Researcher: How does a nanobody grip a surface where acidic and basic side chains lie among hydrophobic patches and exposed loop backbone? Polar groups that give up water need new partners. That is the problem posed by this site on the medium/long-chain acyl-CoA thioesterase YigI from Parvibaculaceae.

The target sequence is: MSPAATPAHDASPLAPIDTEKLDGELRRVADAVLGQPFTRLLGTRITEISAGTLTLAIDNRQDLSQQNGFIHGGVIGYLADNACAAVAGTMRPEGALGAVTAEYKINILRPAVGHTAVSRATIIRAGRSQSVTEARVSCITGTEEKLVAVALATISYLYP

The starting nanobody is: QWQLVESGGGLVQAGGSLRLSCTASGRTIRYYAMGWYRQTAGNEREWVAFILGSGNTMYADSVKGRFTISRDNAKNTVYLQMNSLKPEDTAVYYCARVRFPGDDGSEVDYWGQGTPVTVSS

Co-folded model of the target and the binder:
């Protein structure tokens, strides 16, 4: 055969995922995140989801800004928290009704300057009662990406 | 509609190697955790290895250092490279799409049909 043709790029890494291609727990997580009224208020989208990973993105706009024009730290915190909790759902144990953040810690590393903020979350450890997850939040302008925050979270599963 | 088909099993001498393949049809494996299990007669299936959508891997203690799980999403295929095989590795090996890849109790969405592996002394 020919060398594997360079795989055609998937849709732009900043494009929303097509949830119709998902089933099972991944579809359930995607529907839950996209169905939150807060997701719709802020304009958040999912750009990547798989078992153990999830990325949220939000486009910058003036009403997300703090007084100096940077993206508000609360938006950065939301992106970290929401992605950390959502990624835990991608490997949810049977019987769990949902997942809630028990705690997270965030370190802000630099001002949030850019056209798009992305929060890339991964599961560090999946347990039946809790998962430990992390998120890395970056701001993107064109092809330049800068890390602005990191977070570590403990996510608790809820059972009947 | 969703089907997992294993191949590559057979008879091999102790110390030898085999590579198992598992090809999915119907839907892509790209997003999902996949795994290999094995079963001896009269016993429950036991977990051997998991590979997450991220590519991260987990292995049972009995196979660490000898077995490697990998995936090729373009071919919709998962592999298990088994080296330094021992008679106790004799089992029917099953591919699975894994819902929860826990080392203390995993949960499976879909099973393959199994491929037998015999390791002779």
């Amino acid at each position: 055969m020919s060398p594997a043709a360079t795989p055609a790029h998937d849709a732009s890494p900043l494009a929303p995922i097509d949830t119709e291609k998902l089933d099972g727990e991944l579809r359930r997580v995607a529907d839950a995140v996209l169905g939150q009224p807060f997701t719709r208020l802020l304009g958040t989208r999912i750009t990547e989801i798989s078992a153990g990973t999830l990325t949220l993105a939000i486009d910058n706009r003036q009403d997300l800004s703090q007084q100096n024009g940077f993206i508000h730290g609360g938006v950065i915190g939301y992106l970290a928290d929401n992605a950390c909790a959502a990624v835990a759902g991608t490997m949810r144990p049977e019987g769990a009704l949902g997942a809630v953040t028990a705690e997270y810690k965030i370190n802000i590393l630099r001002p949030a300057v850019g056209h798009t903020a992305v929060s890339r979350a991964t599961i560090i450890r999946a347990g039946r009662s809790q998962s430990v997850t992390e998120a890395r939040v970056s701001c993107i302008t064109g092809t330049e990406e800068k890390l602005v925050a990191v977070a570590l979270a403990t996510i608790s599963y809820l059972y009947p | 509609q969703w089907q997992l088909v294993e191949s590559g099993g057979g008879l091999v001498q102790a110390g030898g190697s085999l590579r198992l393949s598992c090809t999915a049809s119907g839907r892509t494996i790209r997003y999902y955790a996949m795994g290999w299990y094995r079963q001896t007669a009269g016993n429950e299936r036991e977990w051997v290895a998991f590979i997450l959508g991220s590519g991260n891997t987990m292995y049972a203690d009995s196979v660490k250092g000898r077995f490697t799980i990998s995936r090729d999403n373009a071919k919709n295929t998962v592999y298990l490279q088994m080296n330094s095989l021992k008679p106790e590795d004799t089992a029917v090996y099953y591919c699975a799409r894994v819902r929860f890849p826990g080392d203390d109790g995993s949960e499976v969405d879909y099973w393959g049909q199994g491929t037998p592996v015999t390791v002779s002394s």

Modeller: All the structures and binding effects here are predicted, and none is measured. Numbering runs sequentially along each chain, without an antibody scheme. Each mutant is built on and compared with the current lead, initially the starting nanobody.

Researcher: What does Arg27Ala+Tyr31His+Ala33Tyr do in CDR1?

Modeller: It gives a large predicted loss. In the lead, Arg27 forms a salt bridge with target Asp23, Tyr31 rests against target Leu22, Leu26 and Ser50, and Ala33 grazes target Ala51. The mutant cannot be placed reliably. Lost charge, reduced packing and added bulk could each contribute.

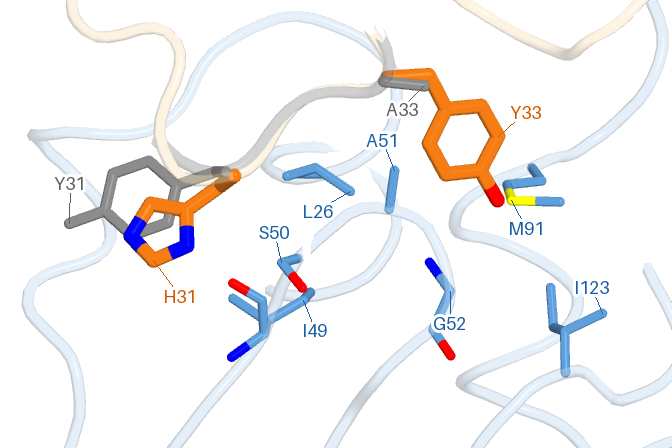
Tyr31His+Ala33Tyr is overlaid on the earlier pose near target Leu26, Ser50 and Ala51, with old side chains gray, new ones orange and target residues blue. These views use one predicted model apiece and draw its polar contacts as dashes; a bond that most other predictions lack is treated as absent in the text.

Researcher: And Arg30Tyr+Phe100Met+Glu107Asp?

Modeller: It ranks far lower. Arg30 has no steady partner, but in CDR3, Phe100 lies against target Pro93, Ala126, Gly127 and Arg128, while Glu107 pairs with that arginine. No dependable pose emerges. Methionine may replace the flat ring poorly, and aspartate may lack the reach.

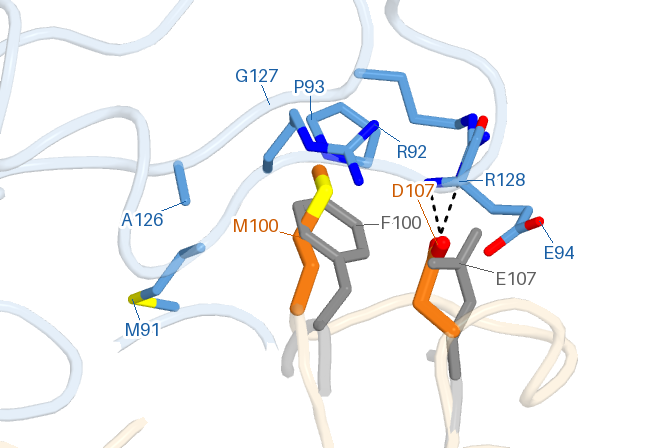
Phe100Met+Glu107Asp is shown with target Pro93, Glu94 and Arg128.

Researcher: What about Gly53Ser in CDR2?

Modeller: It is expected to hurt. Glycine only brushes target Ser50 and Ala51. Serine adds a hydrogen bond to the Ala51 backbone, and binder Arg99 gains a salt bridge with target Glu94, so the contacts do not explain the loss.

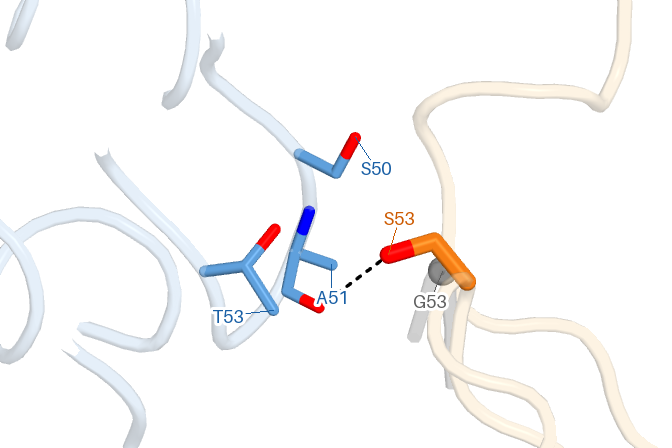
Gly53Ser appears beside target Ser50, Ala51 and Thr53.

Researcher: How does Tyr31Arg fare?

Modeller: It is a predicted gain and becomes the current lead. Arginine gives up tyrosine's contact with target Leu22 but keeps Leu26, Ser50 and the backbone hydrogen bond with Ala51. It adds a salt bridge to target Glu48 and a hydrogen bond to the Ile49 backbone. Its long stem probably preserves packing while its charged tip reaches polar partners. Meanwhile, binder Arg99 switches its salt bridge from target Glu25 to Glu94.

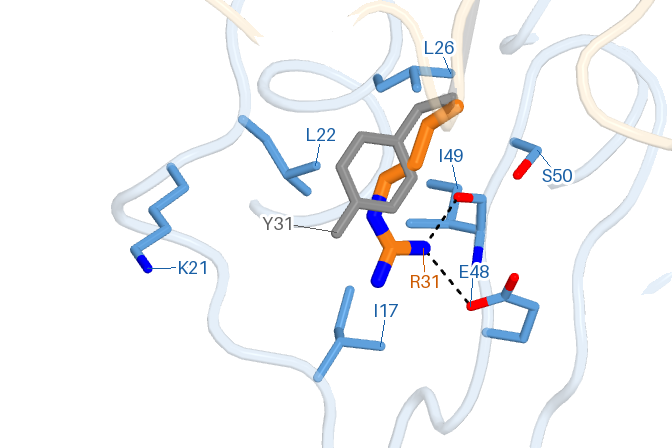
Tyr31Arg is shown among target Leu22, Leu26, Glu48, Ile49 and Ser50.

Researcher: What happens with Tyr32Trp+Leu52Tyr+Arg97Tyr?

Modeller: The modelled interface deteriorates sharply, leaving no trustworthy pose. In the lead, Tyr32 hydrogen-bonds to the side chain and backbone of target Asp23, Arg97 pairs with the same aspartate, and Leu52 leans on target Met91. Removing both a hydroxyl and a positive charge around Asp23 is plausibly costly, though the larger residue at 52 may also matter.

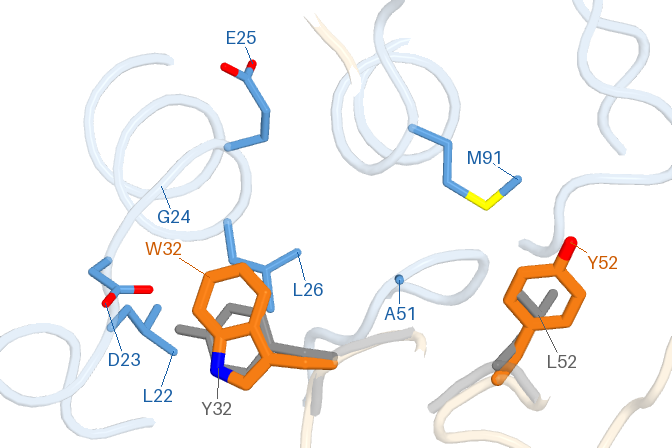
Tyr32Trp+Leu52Tyr is laid onto the earlier pose near target Asp23, Leu26 and Met91.

Researcher: And Arg97Gln+Asp103Tyr, both in CDR3?

Modeller: That is expected to reduce affinity greatly. Neutral glutamine cannot reproduce the salt bridge from Arg97 to target Asp23, and tyrosine adds bulk where Asp103 just reaches target Arg125. With the binding geometry uncertain, either could be responsible.

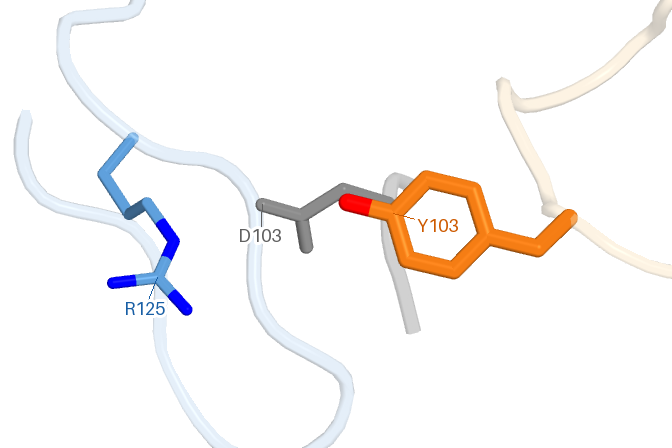
Asp103Tyr is superimposed on the earlier pose beside target Arg125.

Researcher: What does Phe100Ser+Asp103Lys give?

Modeller: A large predicted loss, with no settled placement. Serine is probably too small and polar to cover the patch around target Pro93 and Gly127 as Phe100 does. Lysine may also be repelled by target Arg125.

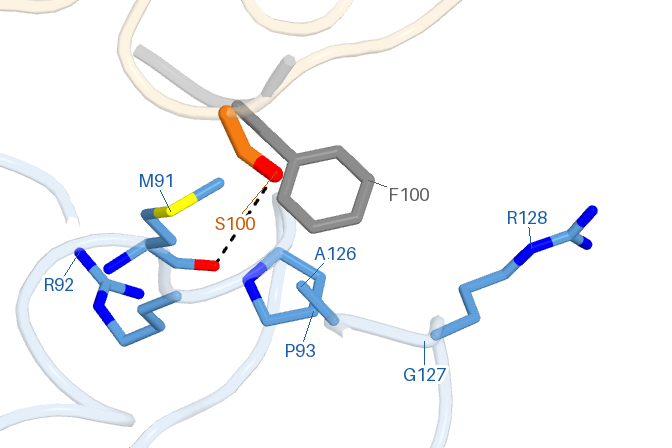
Phe100Ser is shown with target Pro93, Ala126, Gly127 and Arg128.

Researcher: How about Arg27Tyr+Arg99Phe+Phe100Glu?

Modeller: It ranks far below the lead. It removes the arginines that pair with target Asp23 and Glu94, and replaces the Phe100 ring with a carboxylate, which is generally costly to bury. These are plausible causes, but the mutant's own contacts are unresolved.

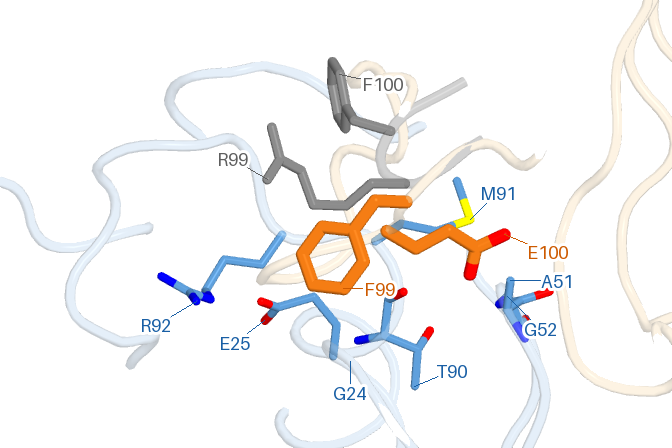
Arg99Phe+Phe100Glu is overlaid on the earlier pose near target Glu25, Met91 and Arg92.

Researcher: What about Leu52Phe alone?

Modeller: It is expected to hurt badly. Leucine in CDR2 sits against target Met91, and with phenylalanine the nanobody has no convincing pose. Both side chains are hydrophobic, which suggests that size and shape matter here and that a rigid ring fits poorly.

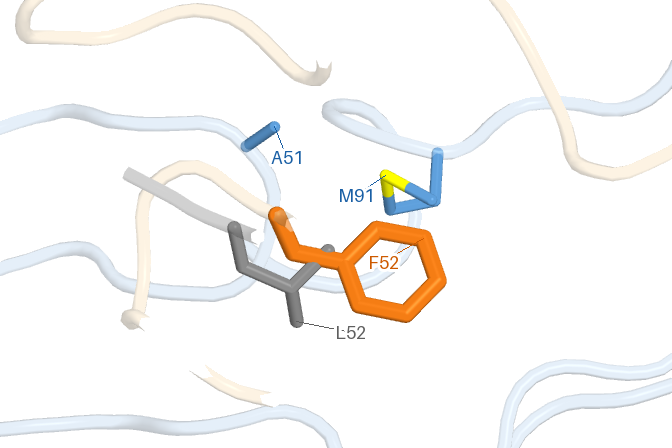
Leu52Phe appears beside target Ala51 and Met91.

Researcher: And Arg27Gln+Arg31Phe+Arg99Trp?

Modeller: The predicted loss is large. In the lead, these arginines form salt bridges with target Asp23, Glu48 and Glu94, respectively. The mutant's position is uncertain, but all the replacements are neutral, so it presumably complements this acidic surface less well.

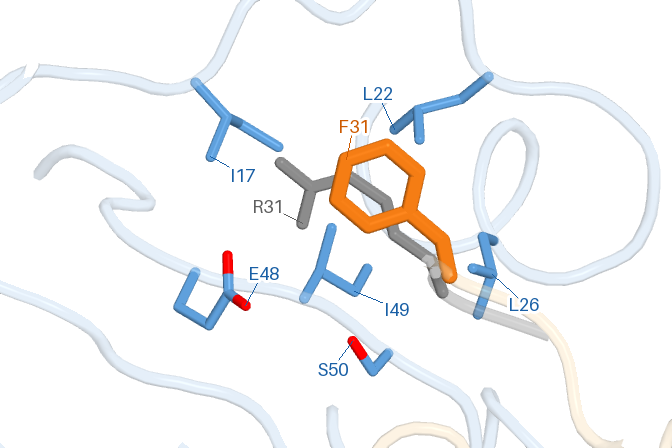
Arg31Phe is laid onto the earlier pose near target Leu26, Glu48 and Ile49.

Researcher: Where does Arg31Tyr+Met58Arg+Asp103Glu rank?

Modeller: Lower than the lead. Tyrosine picks up target Lys21 and Leu22 but loses the polar links to Glu48 and Ile49. Binder position 58 has no steady contact either way. Glu103 gains a salt bridge with target Arg125, while binder Leu52 loses target Met91. This agrees with the earlier preference for Arg31, although the substitutions cannot be judged separately.

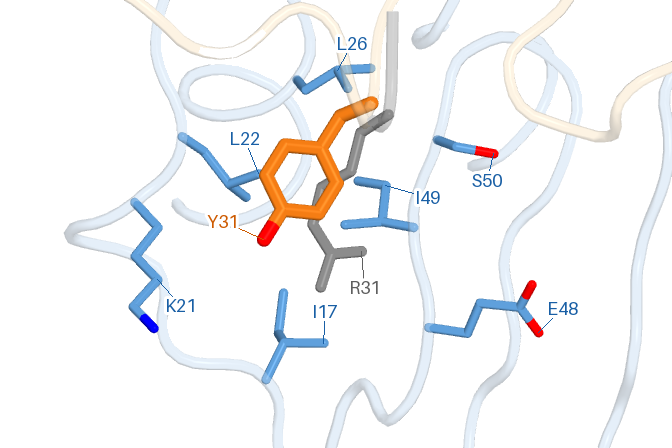
Arg31Tyr is shown among target Lys21, Leu22, Leu26 and Glu48.

Researcher: What follows from Tyr32Asp+Phe100Tyr+Asp103Lys?

Modeller: Affinity is expected to fall steeply, and no reliable arrangement appears. Aspartate would put a like charge where Tyr32 hydrogen-bonds to target Asp23, and lysine would do the same near target Arg125. Those possible repulsions obscure whether binder position 100 tolerates an added hydroxyl.

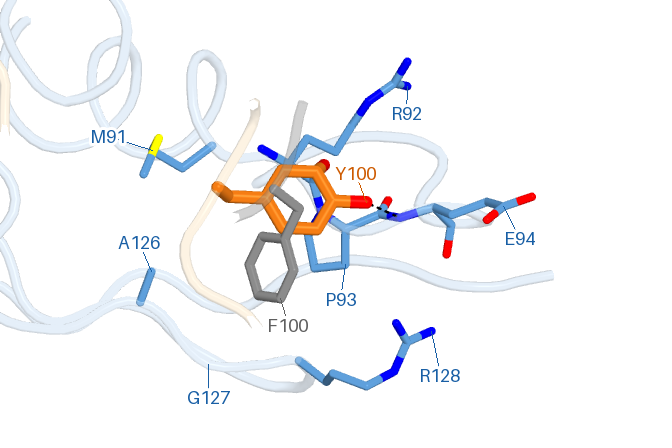
Phe100Tyr appears with target Pro93, Ala126, Gly127 and Arg128.

Researcher: And Arg30Gly+Tyr32Arg+Arg97Trp?

Modeller: The modelled interface deteriorates severely. Arg30 only skims target Glu48, whereas Tyr32 and Arg97 both hold target Asp23, with Tyr32 also touching target Leu26. An arginine at 32 apparently does not compensate, though there is no firm pose to show why.

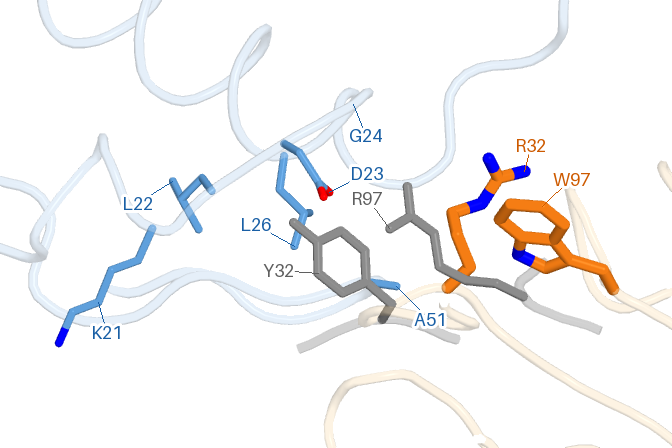
Tyr32Arg+Arg97Trp is superimposed on the earlier pose near target Asp23 and Leu26.

Researcher: What does Gly105Ala do in CDR3?

Modeller: It ranks far lower. The glycine backbone hydrogen-bonds to target Arg128, while alanine makes no lasting contact. New packing between binder Phe100 and target Arg92 does not offset the change. The loop may need a backbone shape that favors glycine, or lack room for a methyl group.

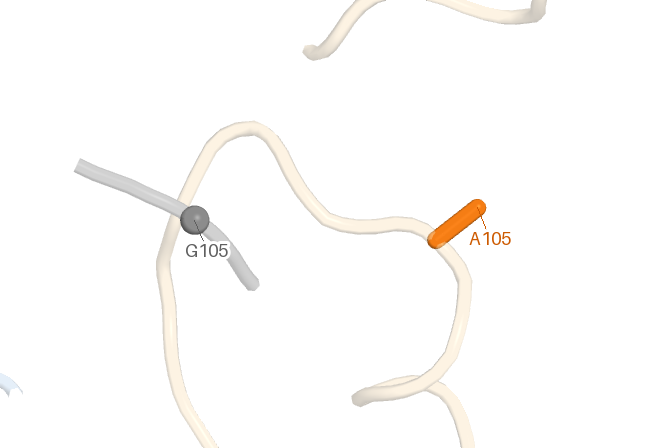
Gly105Ala is shown with the old binder laid onto the new pose and no target residue close enough to draw.

Researcher: How about Arg27Lys+Gly102Ser?

Modeller: This pair is expected to enhance affinity and joins Arg31 in the current lead. Lysine keeps the salt bridge with target Asp23. Where Gly102 has no steady partner, serine hydrogen-bonds to the backbone of target Ala126. Binder Phe100 also gains target Met91, and binder Asp104 bonds to the backbone of target Arg128. Better anchoring of CDR3 is a reasonable explanation, but neither substitution is isolated.

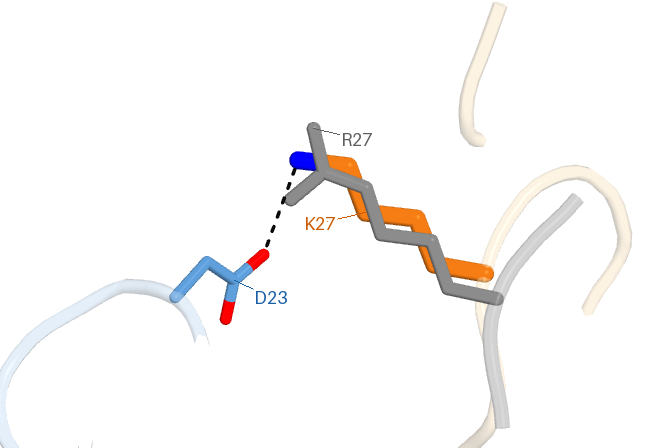
Arg27Lys appears beside target Asp23.

Researcher: And Ile29Phe+Ser54Asn+Val108Ala?

Modeller: It ranks higher, so all three carry forward. Positions 29 and 108 make no steady target contact before or after. Ser54 grazes target Ser50, Ala51 and Thr53, and asparagine grazes only Thr53. Elsewhere, binder Thr28 now meets target Lys21, and binder Arg30 and Arg99 gain salt bridges with target Glu48 and Glu25, respectively. Binder Lys27 loses its bridge to target Asp23, and Arg99 its packing against target Glu94. The benefit may be indirect, through repositioned loops.

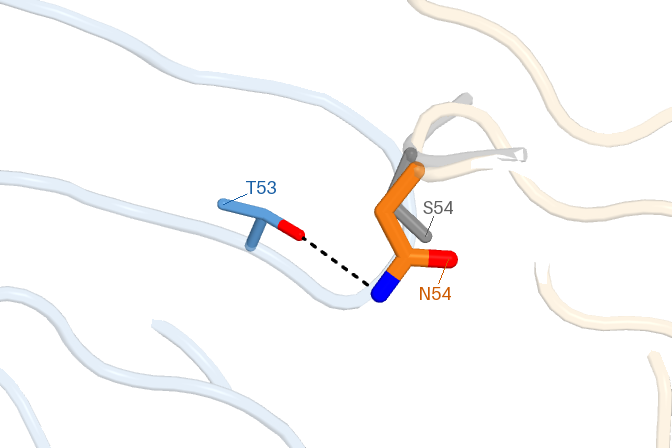
Ser54Asn is shown next to target Thr53.

Researcher: What about Phe100Gly+Glu107Gly?

Modeller: It brings a large predicted loss. Phe100's broad packing disappears, as do Glu107's salt bridge with target Arg128 and its hydrogen bond to the target Glu94 backbone. The glycines merely brush target Arg92 and Glu94. Binder Arg99 and Ser102 also lose hydrogen bonds to target backbone, and binder Thr28 leaves target Lys21, suggesting that the disruption spreads.

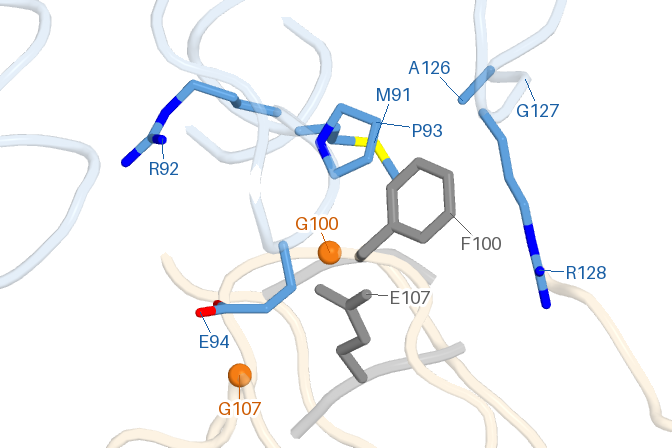
Phe100Gly+Glu107Gly is shown with target Arg92, Pro93, Glu94 and Arg128.

Researcher: Which design is best overall?

Modeller: The one carrying Arg27Lys+Ile29Phe+Tyr31Arg+Ser54Asn+Gly102Ser+Val108Ala. It ranks far higher than the start, and its interface is predicted with confidence.

Its sequence is: QWQLVESGGGLVQAGGSLRLSCTASGKTFRRYAMGWYRQTAGNEREWVAFILGNGNTMYADSVKGRFTISRDNAKNTVYLQMNSLKPEDTAVYYCARVRFPSDDGSEADYWGQGTPVTVSS

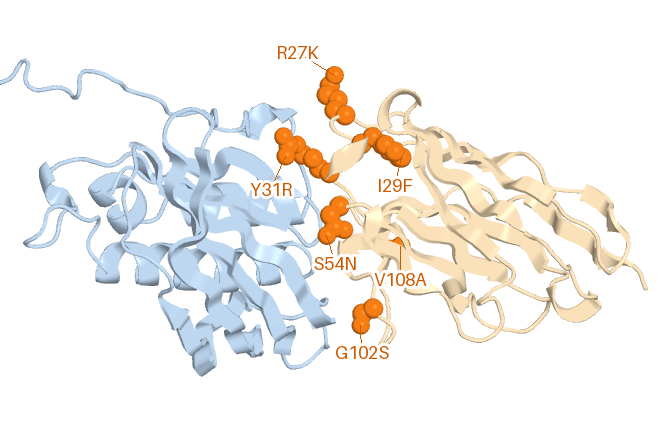
The whole final complex shows the target in pale blue and the binder in pale orange, with side chains that differ from the start as orange spheres.

Researcher: So what does this target want from a binder?

Modeller: The predictions favor positive charges and hydrogen-bond donors facing its acidic residues. Binder Arg31 is the clearest case, reaching target Glu48 and nearby backbone while keeping much of tyrosine's packing. Binder Arg30 shares that glutamate, Tyr32 and Arg97 hold target Asp23, and Arg99 pairs with target Glu25 and Glu94.

They also favor closely fitted hydrophobic side chains: binder Leu52 and Pro101 against target Met91, and Phe100 between target Pro93 and the loop from Ala126 to Arg128. Along that loop, the binder offers small or acidic partners, with Ser102 at target Ala126, Asp103 at neighboring target Arg125, and Asp104, Gly105 and Glu107 at target Arg128.

Single substitutions argue against enlarging binder Gly53 or Gly105, or putting phenylalanine at 52. Combined ones suggest, less directly, that Tyr32, Arg97, Arg99, Phe100 and Glu107 are best kept and that lysine at 103 is best avoided. An added hydrogen bond or salt bridge is not enough for a predicted gain, so each is best judged alongside the fit of the whole interface.